Interviewer: The binder covers a helix, nearby loops and short stretches of strand on a DUF2849 domain-containing protein from Alphaproteobacteria.

The target sequence is: MVVKVLTANRLIDGQAVWLGADGSWQETINGALVARHAEAVSALEDAGKVAAKANLVVDVNLIDVEERDEGLYPIRLRERIRLSGPTIITLGQSFLKQAS

The starting antibody Fv is: VH: QVQLQQSDAELVKPGASVKISCKASGYTFTGYLMHWVKQKPEQGLEWIGYIFPLYGITKYNEKFKGKATLTADKSSSTAYMQLNSLTSEDSAVYFCKMTNPEYWGQGTTLTVSS VL: DIVMTQSQKFMSTSLGNRVSVTCKASQNVEIYVAWFQQKPGQSPKTLIYSADYRQSGVPDRFTGSGSGTDFTLTINNVQSEDLAEYFCQQGGNLPITFGGGTKLEIK

In silico complex, binder last:
Amino acid sequence: MVVKVLTANRLIDGQAVWLGADGSWQETINGALVARHAEAVSALEDAGKVAAKANLVVDVNLIDVEERDEGLYPIRLRERIRLSGPTIITLGQSFLKQAS
Amino acid sequence: QVQLQQSDAELVKPGASVKISCKASGYTFTGYLMHWVKQKPEQGLEWIGYIFPLYGITKYNEKFKGKATLTADKSSSTAYMQLNSLTSEDSAVYFCKMTNPEYWGQGTTLTVSS
Amino acid sequence: DIVMTQSQKFMSTSLGNRVSVTCKASQNVEIYVAWFQQKPGQSPKTLIYSADYRQSGVPDRFTGSGSGTDFTLTINNVQSEDLAEYFCQQGGNLPITFGGGTKLEIK
Repeated sequence: MVVKVLTANRLIDGQAVWLGADGSWQETINGALVARHAEAVSALEDAGKVAAKANLVVDVNLIDVEERDEGLYPIRLRERIRLSGPTIITLGQSFLKQAS
Repeated sequence: QVQLQQSDAELVKPGASVKISCKASGYTFTGYLMHWVKQKPEQGLEWIGYIFPLYGITKYNEKFKGKATLTADKSSSTAYMQLNSLTSEDSAVYFCKMTNPEYWGQGTTLTVSS
Repeated sequence: DIVMTQSQKFMSTSLGNRVSVTCKASQNVEIYVAWFQQKPGQSPKTLIYSADYRQSGVPDRFTGSGSGTDFTLTINNVQSEDLAEYFCQQGGNLPITFGGGTKLEIK
């Protein structure tokens, strides 16, 4: 099933993060709050606006993910690369995963 | 397991106010919308509004603006609906309901009688 | 407001039969229709969401279909416990609105 989650980059360090149900921004996608309904998607959009105004995160995006046995799997390749983090070493590994 | 436990039935006089509660358990209360629905025999179901507890964001059916006020207490995982200036038209069963996933409270019967 | 119309208020069937409950939206609501069952004296129970996704714990004999304005709840192999009222609901546009209900009787 394809569902939506809210992602961003943490302002202080650029870390890719995903919004959890408790309002925390998590460093892994598997704890992300999943929206399966139109109104739940609208609630994630509202949460994104609040977080952007608070200057805690940047590049807030609503993304499509697939629920799989191993966890949440982003549909777009760019978002799969972001699962590996923003470090120089991590960025290089992400490019390799993208090529494979 | 998700549970939505609503407060007991109310018998009140016209002109009064009432506050109905919906205590949630079995999930992270703050992340999911809590809806309120009115059901009258013969007139069906009406959506009152919802609250997003994480930020206190509310949306109302225009028909219920000024009649209903939705609030939530994050520390007790409880949503509330206050109904003001009660008339006999407010007599109904009121449900809280979450979506994503889908669960309904047991309902609270409100009777407004002189 | 989007009007959700369930044209049949009552339906009667026999055990094991297939029945279809229909719901028509006055405007396009895409796939954002839910179906729920309500038995006398009980709170509603959601069967289907997003037109065709079955809620966890709901038997496979309940299926949903449709998009846009025309939606159907199909109950295959009707069982005695399916005696209830069935409502559609749209959530594509606020305010959320409900169909008038269809009461299913089992002979």

What is that surface like?

Designer: The helix presents small hydrophobic residues such as Ala43, Ala47 and Val50, along with acidic Glu39 and Asp46. Loops supply Ala21 and the stretch from Leu33 to His37. Residues marked heavy or light are the antibody's, numbered sequentially along each chain, and the rest are the target's. All structures and binding outcomes here are computed estimates, with nothing measured.

Interviewer: What does the swap heavy E102I do?

Designer: Heavy Glu102, in CDR-H3, only grazes His37. Predicted binding is essentially unchanged, so the starting design remains the current lead. Isoleucine rests against His37, and heavy Asn100 gains a hydrogen bond to Arg36, without evident benefit.

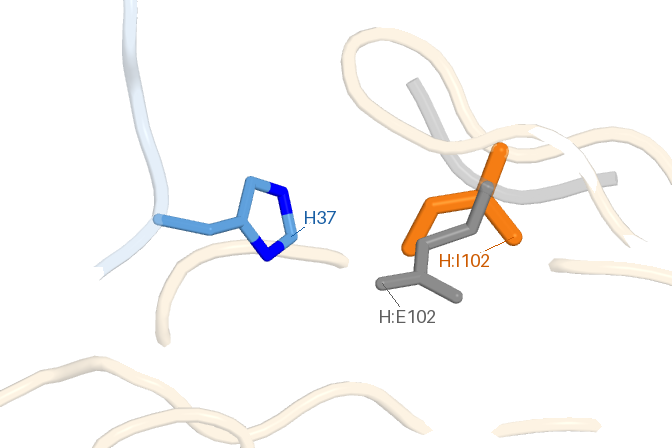
Heavy E102I beside His37, with the old side chain gray, the new one orange and target residues blue. These views use one predicted model apiece and draw its polar contacts as dashes; only those that persist from model to model count as bonds in the text.

Interviewer: And heavy T28I, Y32F and L33G together?

Designer: In CDR-H1, heavy Thr28 touches Ala21 and Asp22, heavy Tyr32 touches Ala21 and Leu33, and heavy Leu33 meets Glu39 and Ala43. The modelled interaction gets weaker, with no reliable pose. Removing the leucine side chain may leave a gap, but the swaps cannot be separated.

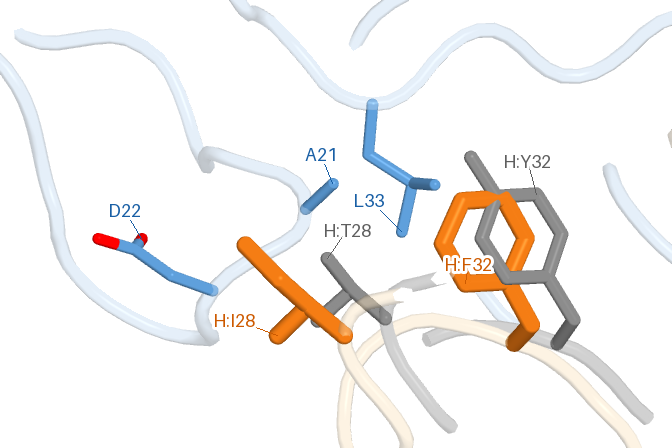
Heavy T28I and Y32F near Ala21, Asp22 and Leu33.

Interviewer: How about heavy L54M with light G92L?

Designer: Heavy Leu54, in CDR-H2, lies against Gly23, while light Gly92 has no lasting contact. Predicted affinity increases, making this the current lead. Methionine reaches Leu19 as well as Gly23, the leucine brushes Ala38, and heavy Asn100 gains a hydrogen bond to Arg36. A longer, flexible side chain may suit that strand, though either swap could be responsible.

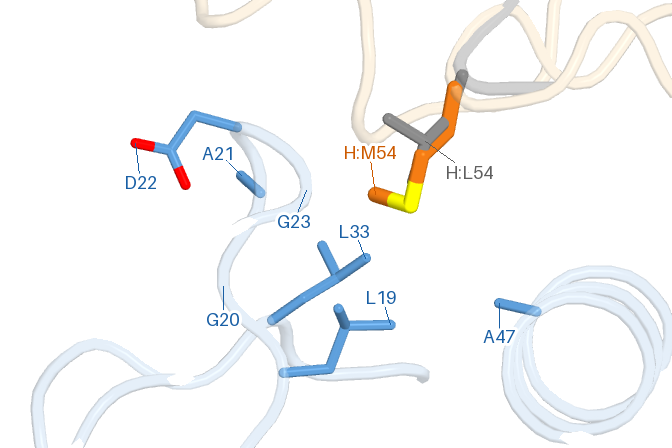
Heavy L54M near Leu19 and Gly23.

Interviewer: What happens with heavy Y32N and Y55F?

Designer: In the current lead, heavy Tyr32 contacts Leu33, and heavy Tyr55 covers Ala47 and Val50. Predicted binding is much weaker. Phenylalanine keeps both contacts, but asparagine has no steady partner, and heavy Thr30 loses its hydrogen bond to the Ala21 backbone. A loosened CDR-H1 may be part of the cost.

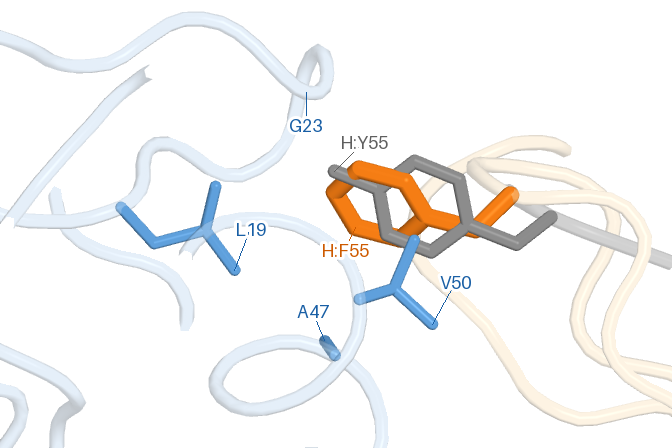
Heavy Y55F near Ala47 and Val50.

Interviewer: And heavy Y32L with light Y32S and Y49R?

Designer: Heavy Tyr32 touches Leu33, light Tyr32 meets His37 and Ala38, and the framework's light Tyr49 skims Met1, Arg36 and His37. The predicted effect is strongly negative, and the binder cannot be placed confidently. Losing three aromatic rings at once probably removes too much packing surface.

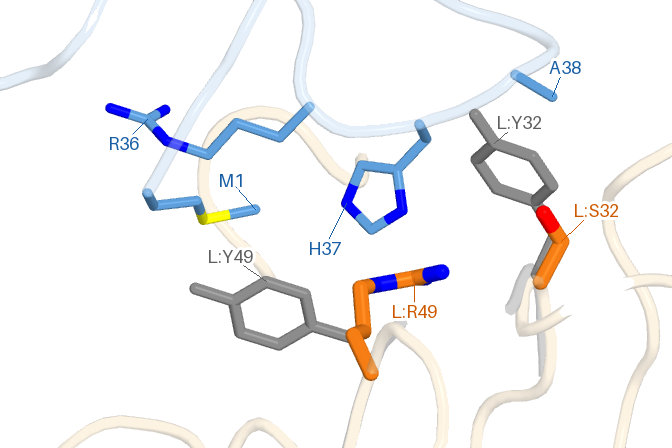
Light Y49R and Y32S, overlaid on the earlier design's pose, near Met1, Arg36, His37 and Ala38.

Interviewer: What about heavy M54G and I57T?

Designer: Heavy Met54 covers Leu19 and Gly23, and heavy Ile57 leans on Asp46. This variant is far inferior by the score and has no dependable pose. Both swaps strip hydrophobic bulk from CDR-H2, a plausible cause.

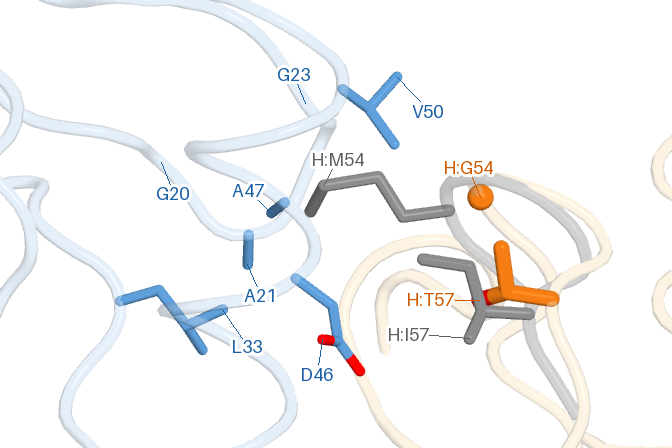
Heavy M54G and I57T, overlaid on the earlier design's pose, near Gly23, Asp46 and Ala47.

Interviewer: Suppose heavy M54I is paired with light Y49Q?

Designer: The methionine again starts on Leu19 and Gly23, with the tyrosine just reaching Met1, Arg36 and His37. Predicted affinity decreases. Glutamine hydrogen-bonds to His37, heavy Phe52 gains Leu33 and heavy Ile57 gains Ala47, but the new isoleucine touches only Gly23. Losing Leu19 may matter, as may losing the light-chain ring.

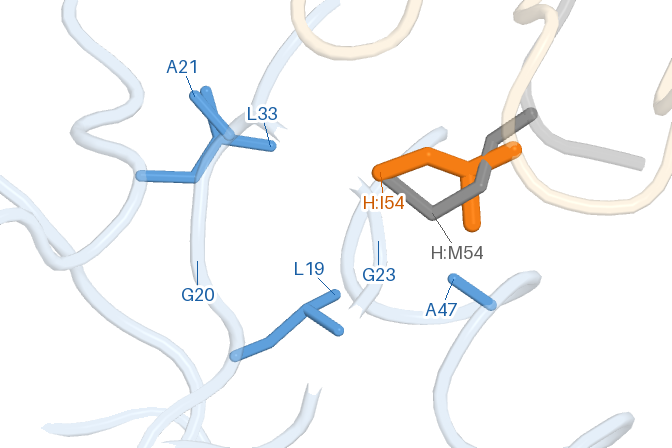
Heavy M54I near Leu19 and Gly23.

Interviewer: How do heavy L33M, light Y53F and light G91A fare?

Designer: Heavy Leu33 sits against Glu39 and Ala43, light Tyr53 touches Met1, and light Gly91 grazes Ala38 and Glu39. The modelled interaction gets much weaker, leaving no trustworthy pose. The swaps look conservative, so the fit near Glu39 may be tight, but no single culprit emerges.

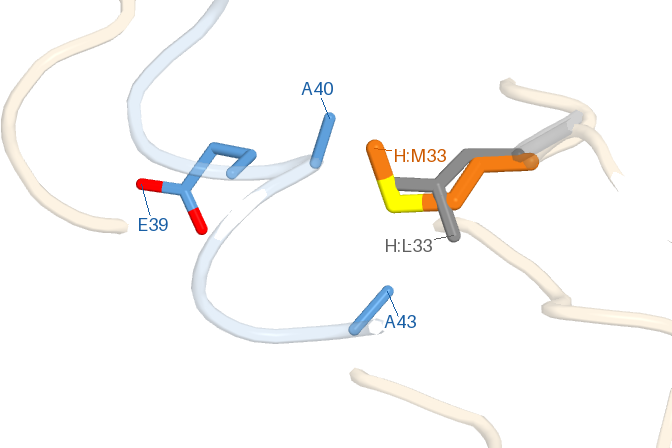
Heavy L33M near Glu39, Ala40 and Ala43.

Interviewer: And heavy T99Y with N100E, in CDR-H3?

Designer: Heavy Thr99 lightly touches His37 and Glu39. Heavy Asn100 hydrogen-bonds to the Val34 and Arg36 backbone, makes another bond to Arg36, and contacts His37. Predicted affinity decreases sharply, and the pose is uncertain. Added bulk or added charge could each disturb this loop.

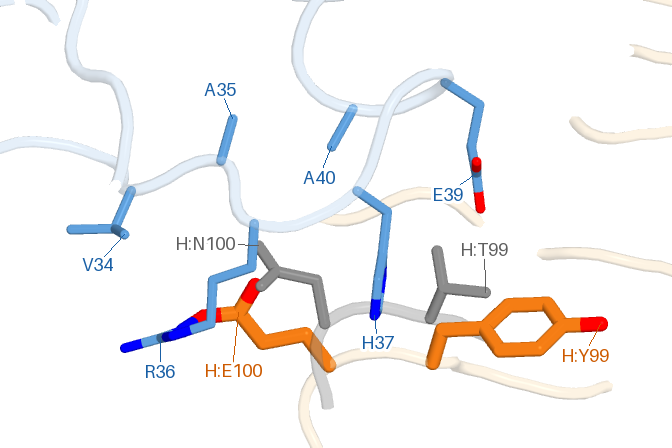
Heavy N100E and T99Y near Val34, Arg36, His37 and Glu39.

Interviewer: What comes of heavy Y32R and K59N?

Designer: Heavy Tyr32 rests on Leu33, and heavy Lys59 forms a salt bridge with Asp46. Predicted binding is far weaker, with no convincing placement. The pair puts a charge beside a hydrophobic residue and removes the partner of an acid, and either could hurt.

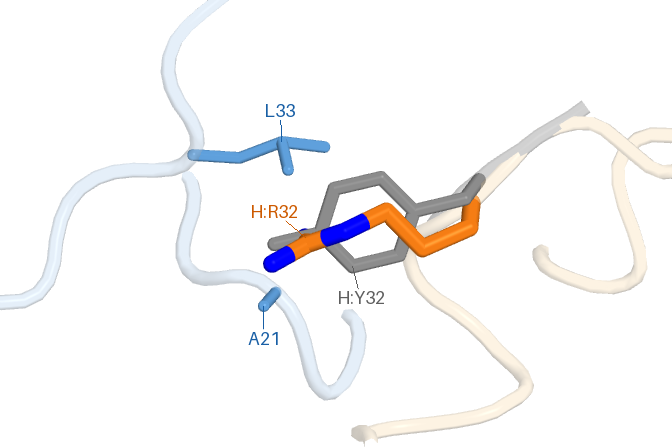
Heavy Y32R near Ala21 and Leu33.

Interviewer: What about heavy N100E alone?

Designer: The asparagine starts with the same bonds to Val34 and Arg36 and its His37 contact. The predicted effect is positive, and this becomes the current lead. Glutamate lies along Ala35, Arg36 and His37, hydrogen-bonding to the backbone of the latter two, while heavy Met54 gains Ala21. A carboxylate plausibly suits backbone NH groups just ahead of a helix. This also points to heavy T99Y as the problem in the earlier pair.

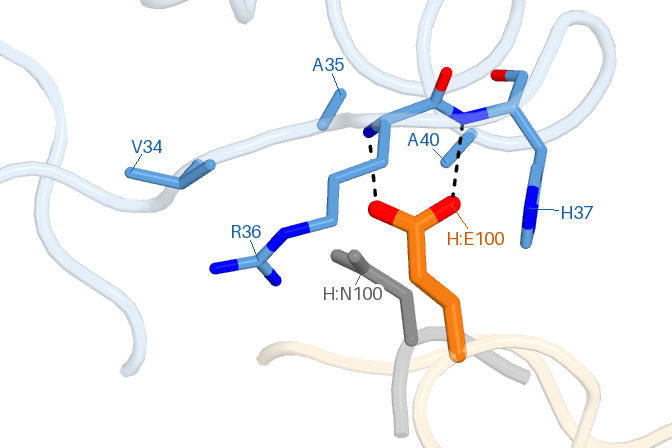
Heavy N100E near Ala35, Arg36 and His37.

Interviewer: And heavy T30K, Y55I and E100F?

Designer: Heavy Thr30 bonds to the Ala21 backbone, heavy Tyr55 covers Ala47 and Val50, and heavy Glu100 holds the Arg36 and His37 backbone. The variant is inferior by the score. Lysine bonds to the Asp22 backbone instead, and isoleucine touches Asp46, Ala47 and Val50. Phenylalanine still contacts Arg36 and His37 but loses the hydrogen bonds, a likely contributor.

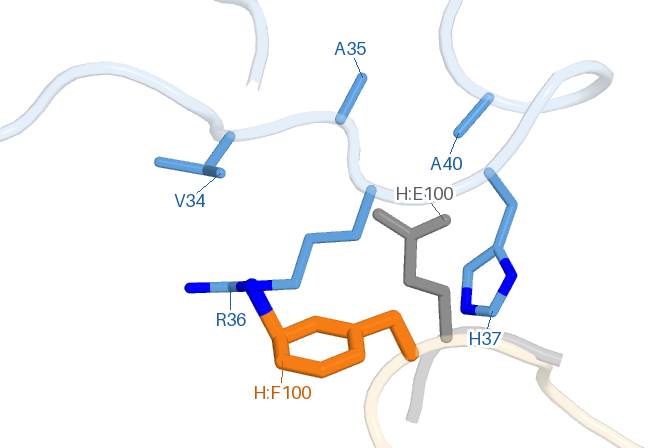
Heavy E100F near Ala35, Arg36 and His37.

Interviewer: What does heavy I57L do?

Designer: Heavy Ile57 leans on Asp46. Predicted affinity stays about level, so the current lead stands. Leucine makes the same contact, suggesting that the branching matters little here.

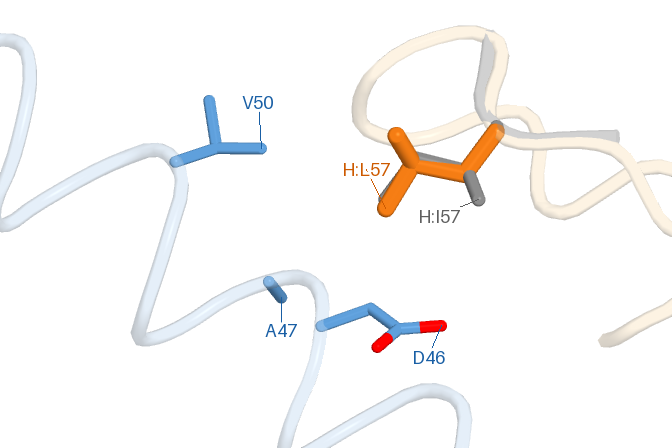
Heavy I57L near Asp46, Ala47 and Val50.

Interviewer: And heavy F52S?

Designer: Heavy Phe52 lies against Ala43. The modelled interaction gets weaker. Serine makes no consistent contact, and heavy Met54 loses Ala21. A small polar side chain probably leaves this hydrophobic part of the helix uncovered.

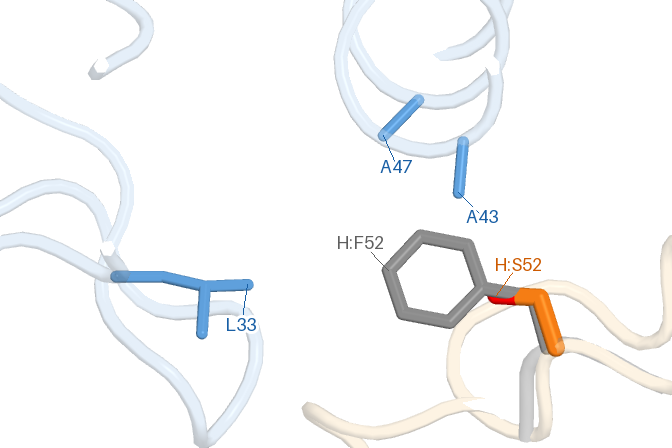
Heavy F52S near Leu33, Ala43 and Ala47.

Interviewer: How about heavy F52M and G56D with light Q55N?

Designer: Heavy Phe52 touches Ala43, while heavy Gly56 and light Gln55 have no stable target contact. Predicted binding is stronger, and the current lead takes all three swaps. Methionine spans Ala43 and Ala47, while the other two still lack steady partners. Heavy Tyr32 gains Ala21, heavy Ile57 gains Ala47, heavy Thr30 trades its Ala21 bond for Asp22 contact, and heavy Met54 loses Ala21. Better helix coverage is a reasonable explanation, though no variant isolates it.

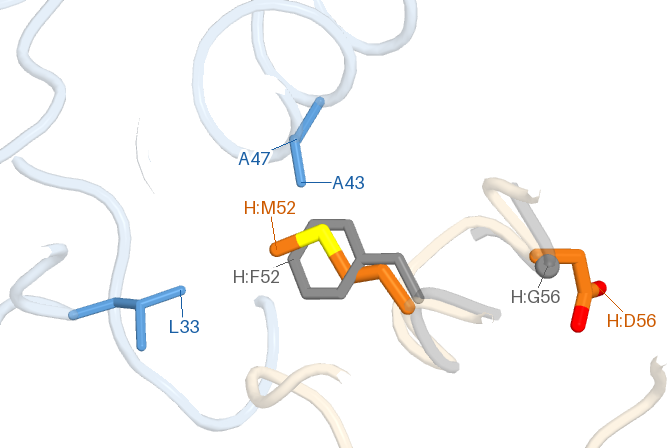
Heavy F52M and G56D near Ala43 and Ala47.

Interviewer: What happens with heavy Y32M?

Designer: Heavy Tyr32 now touches both Ala21 and Leu33. The predicted effect is strongly negative. Methionine keeps only Leu33, heavy Thr99 loses a hydrogen bond to Glu39, and heavy Thr30 loses Asp22. New bonds from heavy Thr30 to the Ala21 backbone and heavy Glu102 to His37 do not compensate. The tyrosine may brace the surrounding loops, consistent with every variant that replaces it scoring lower.

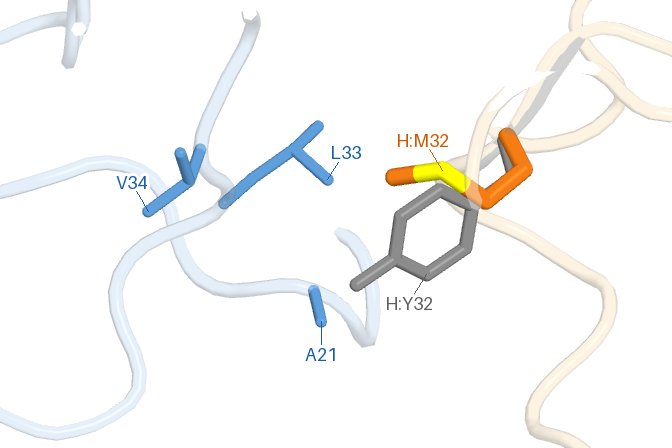
Heavy Y32M near Ala21, Leu33 and Val34.

Interviewer: And heavy Y55F by itself?

Designer: Heavy Tyr55 covers Ala47 and Val50. Predicted affinity decreases, although phenylalanine touches the same two residues. The hydroxyl apparently contributes something that the contacts do not explain.

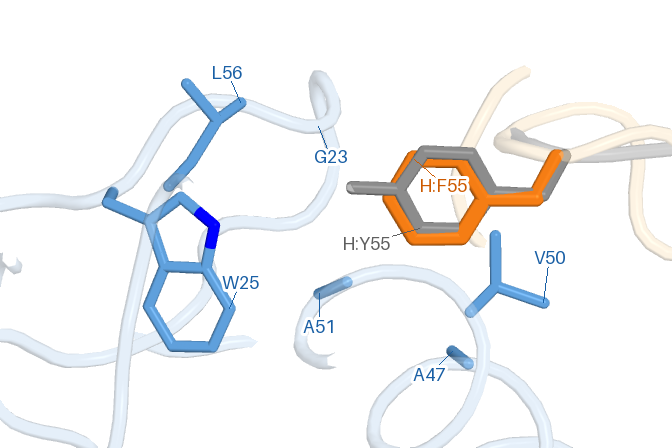
Heavy Y55F near Trp25, Ala47 and Val50.

Interviewer: Which design is best overall?

Designer: The one carrying heavy F52M, L54M, G56D and N100E with light Q55N and G92L. Its modelled interface is confident, and its predicted binding is far stronger than the starting design's.

Its sequence is: VH: QVQLQQSDAELVKPGASVKISCKASGYTFTGYLMHWVKQKPEQGLEWIGYIMPMYDITKYNEKFKGKATLTADKSSSTAYMQLNSLTSEDSAVYFCKMTEPEYWGQGTTLTVSS VL: DIVMTQSQKFMSTSLGNRVSVTCKASQNVEIYVAWFQQKPGQSPKTLIYSADYRNSGVPDRFTGSGSGTDFTLTINNVQSEDLAEYFCQQGLNLPITFGGGTKLEIK

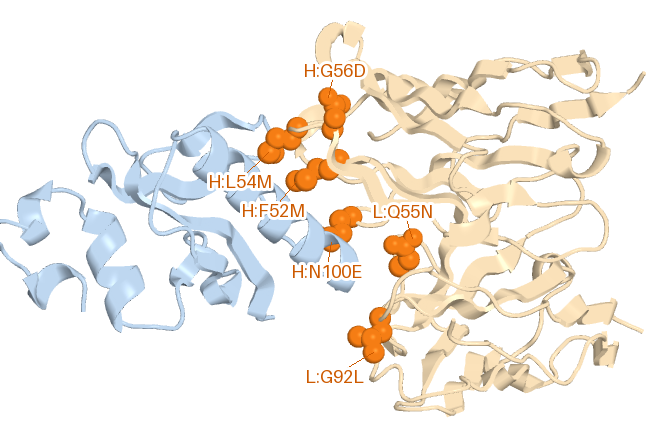
The final complex, with the target pale blue, the binder pale orange and side chains differing from the start as orange spheres.

Interviewer: So what does this target want from a binder?

Designer: The predictions favor an interface carried mainly by the heavy chain. They favor glutamate at heavy 100 against the Arg36 and His37 backbone, beside a small heavy Thr99 that bonds to Glu39. They also favor tyrosine at heavy 32, touching Ala21 and Leu33, and at heavy 55, over Ala47 and Val50.

Hydrophobic side chains appear to suit heavy 52 and 54, with methionines reaching Ala43, Ala47, Leu19 and Gly23, though both arrive alongside other swaps. Heavy 57 accepts isoleucine or leucine. Heavy Leu33 and the salt bridge from heavy Lys59 to Asp46 look worth keeping, on evidence from combined swaps only.

The predictions disfavor shrinking the hydrophobic CDR-H2 residues, putting a bulky ring at heavy 99, and replacing either heavy Tyr32 or heavy Tyr55, even with something similar.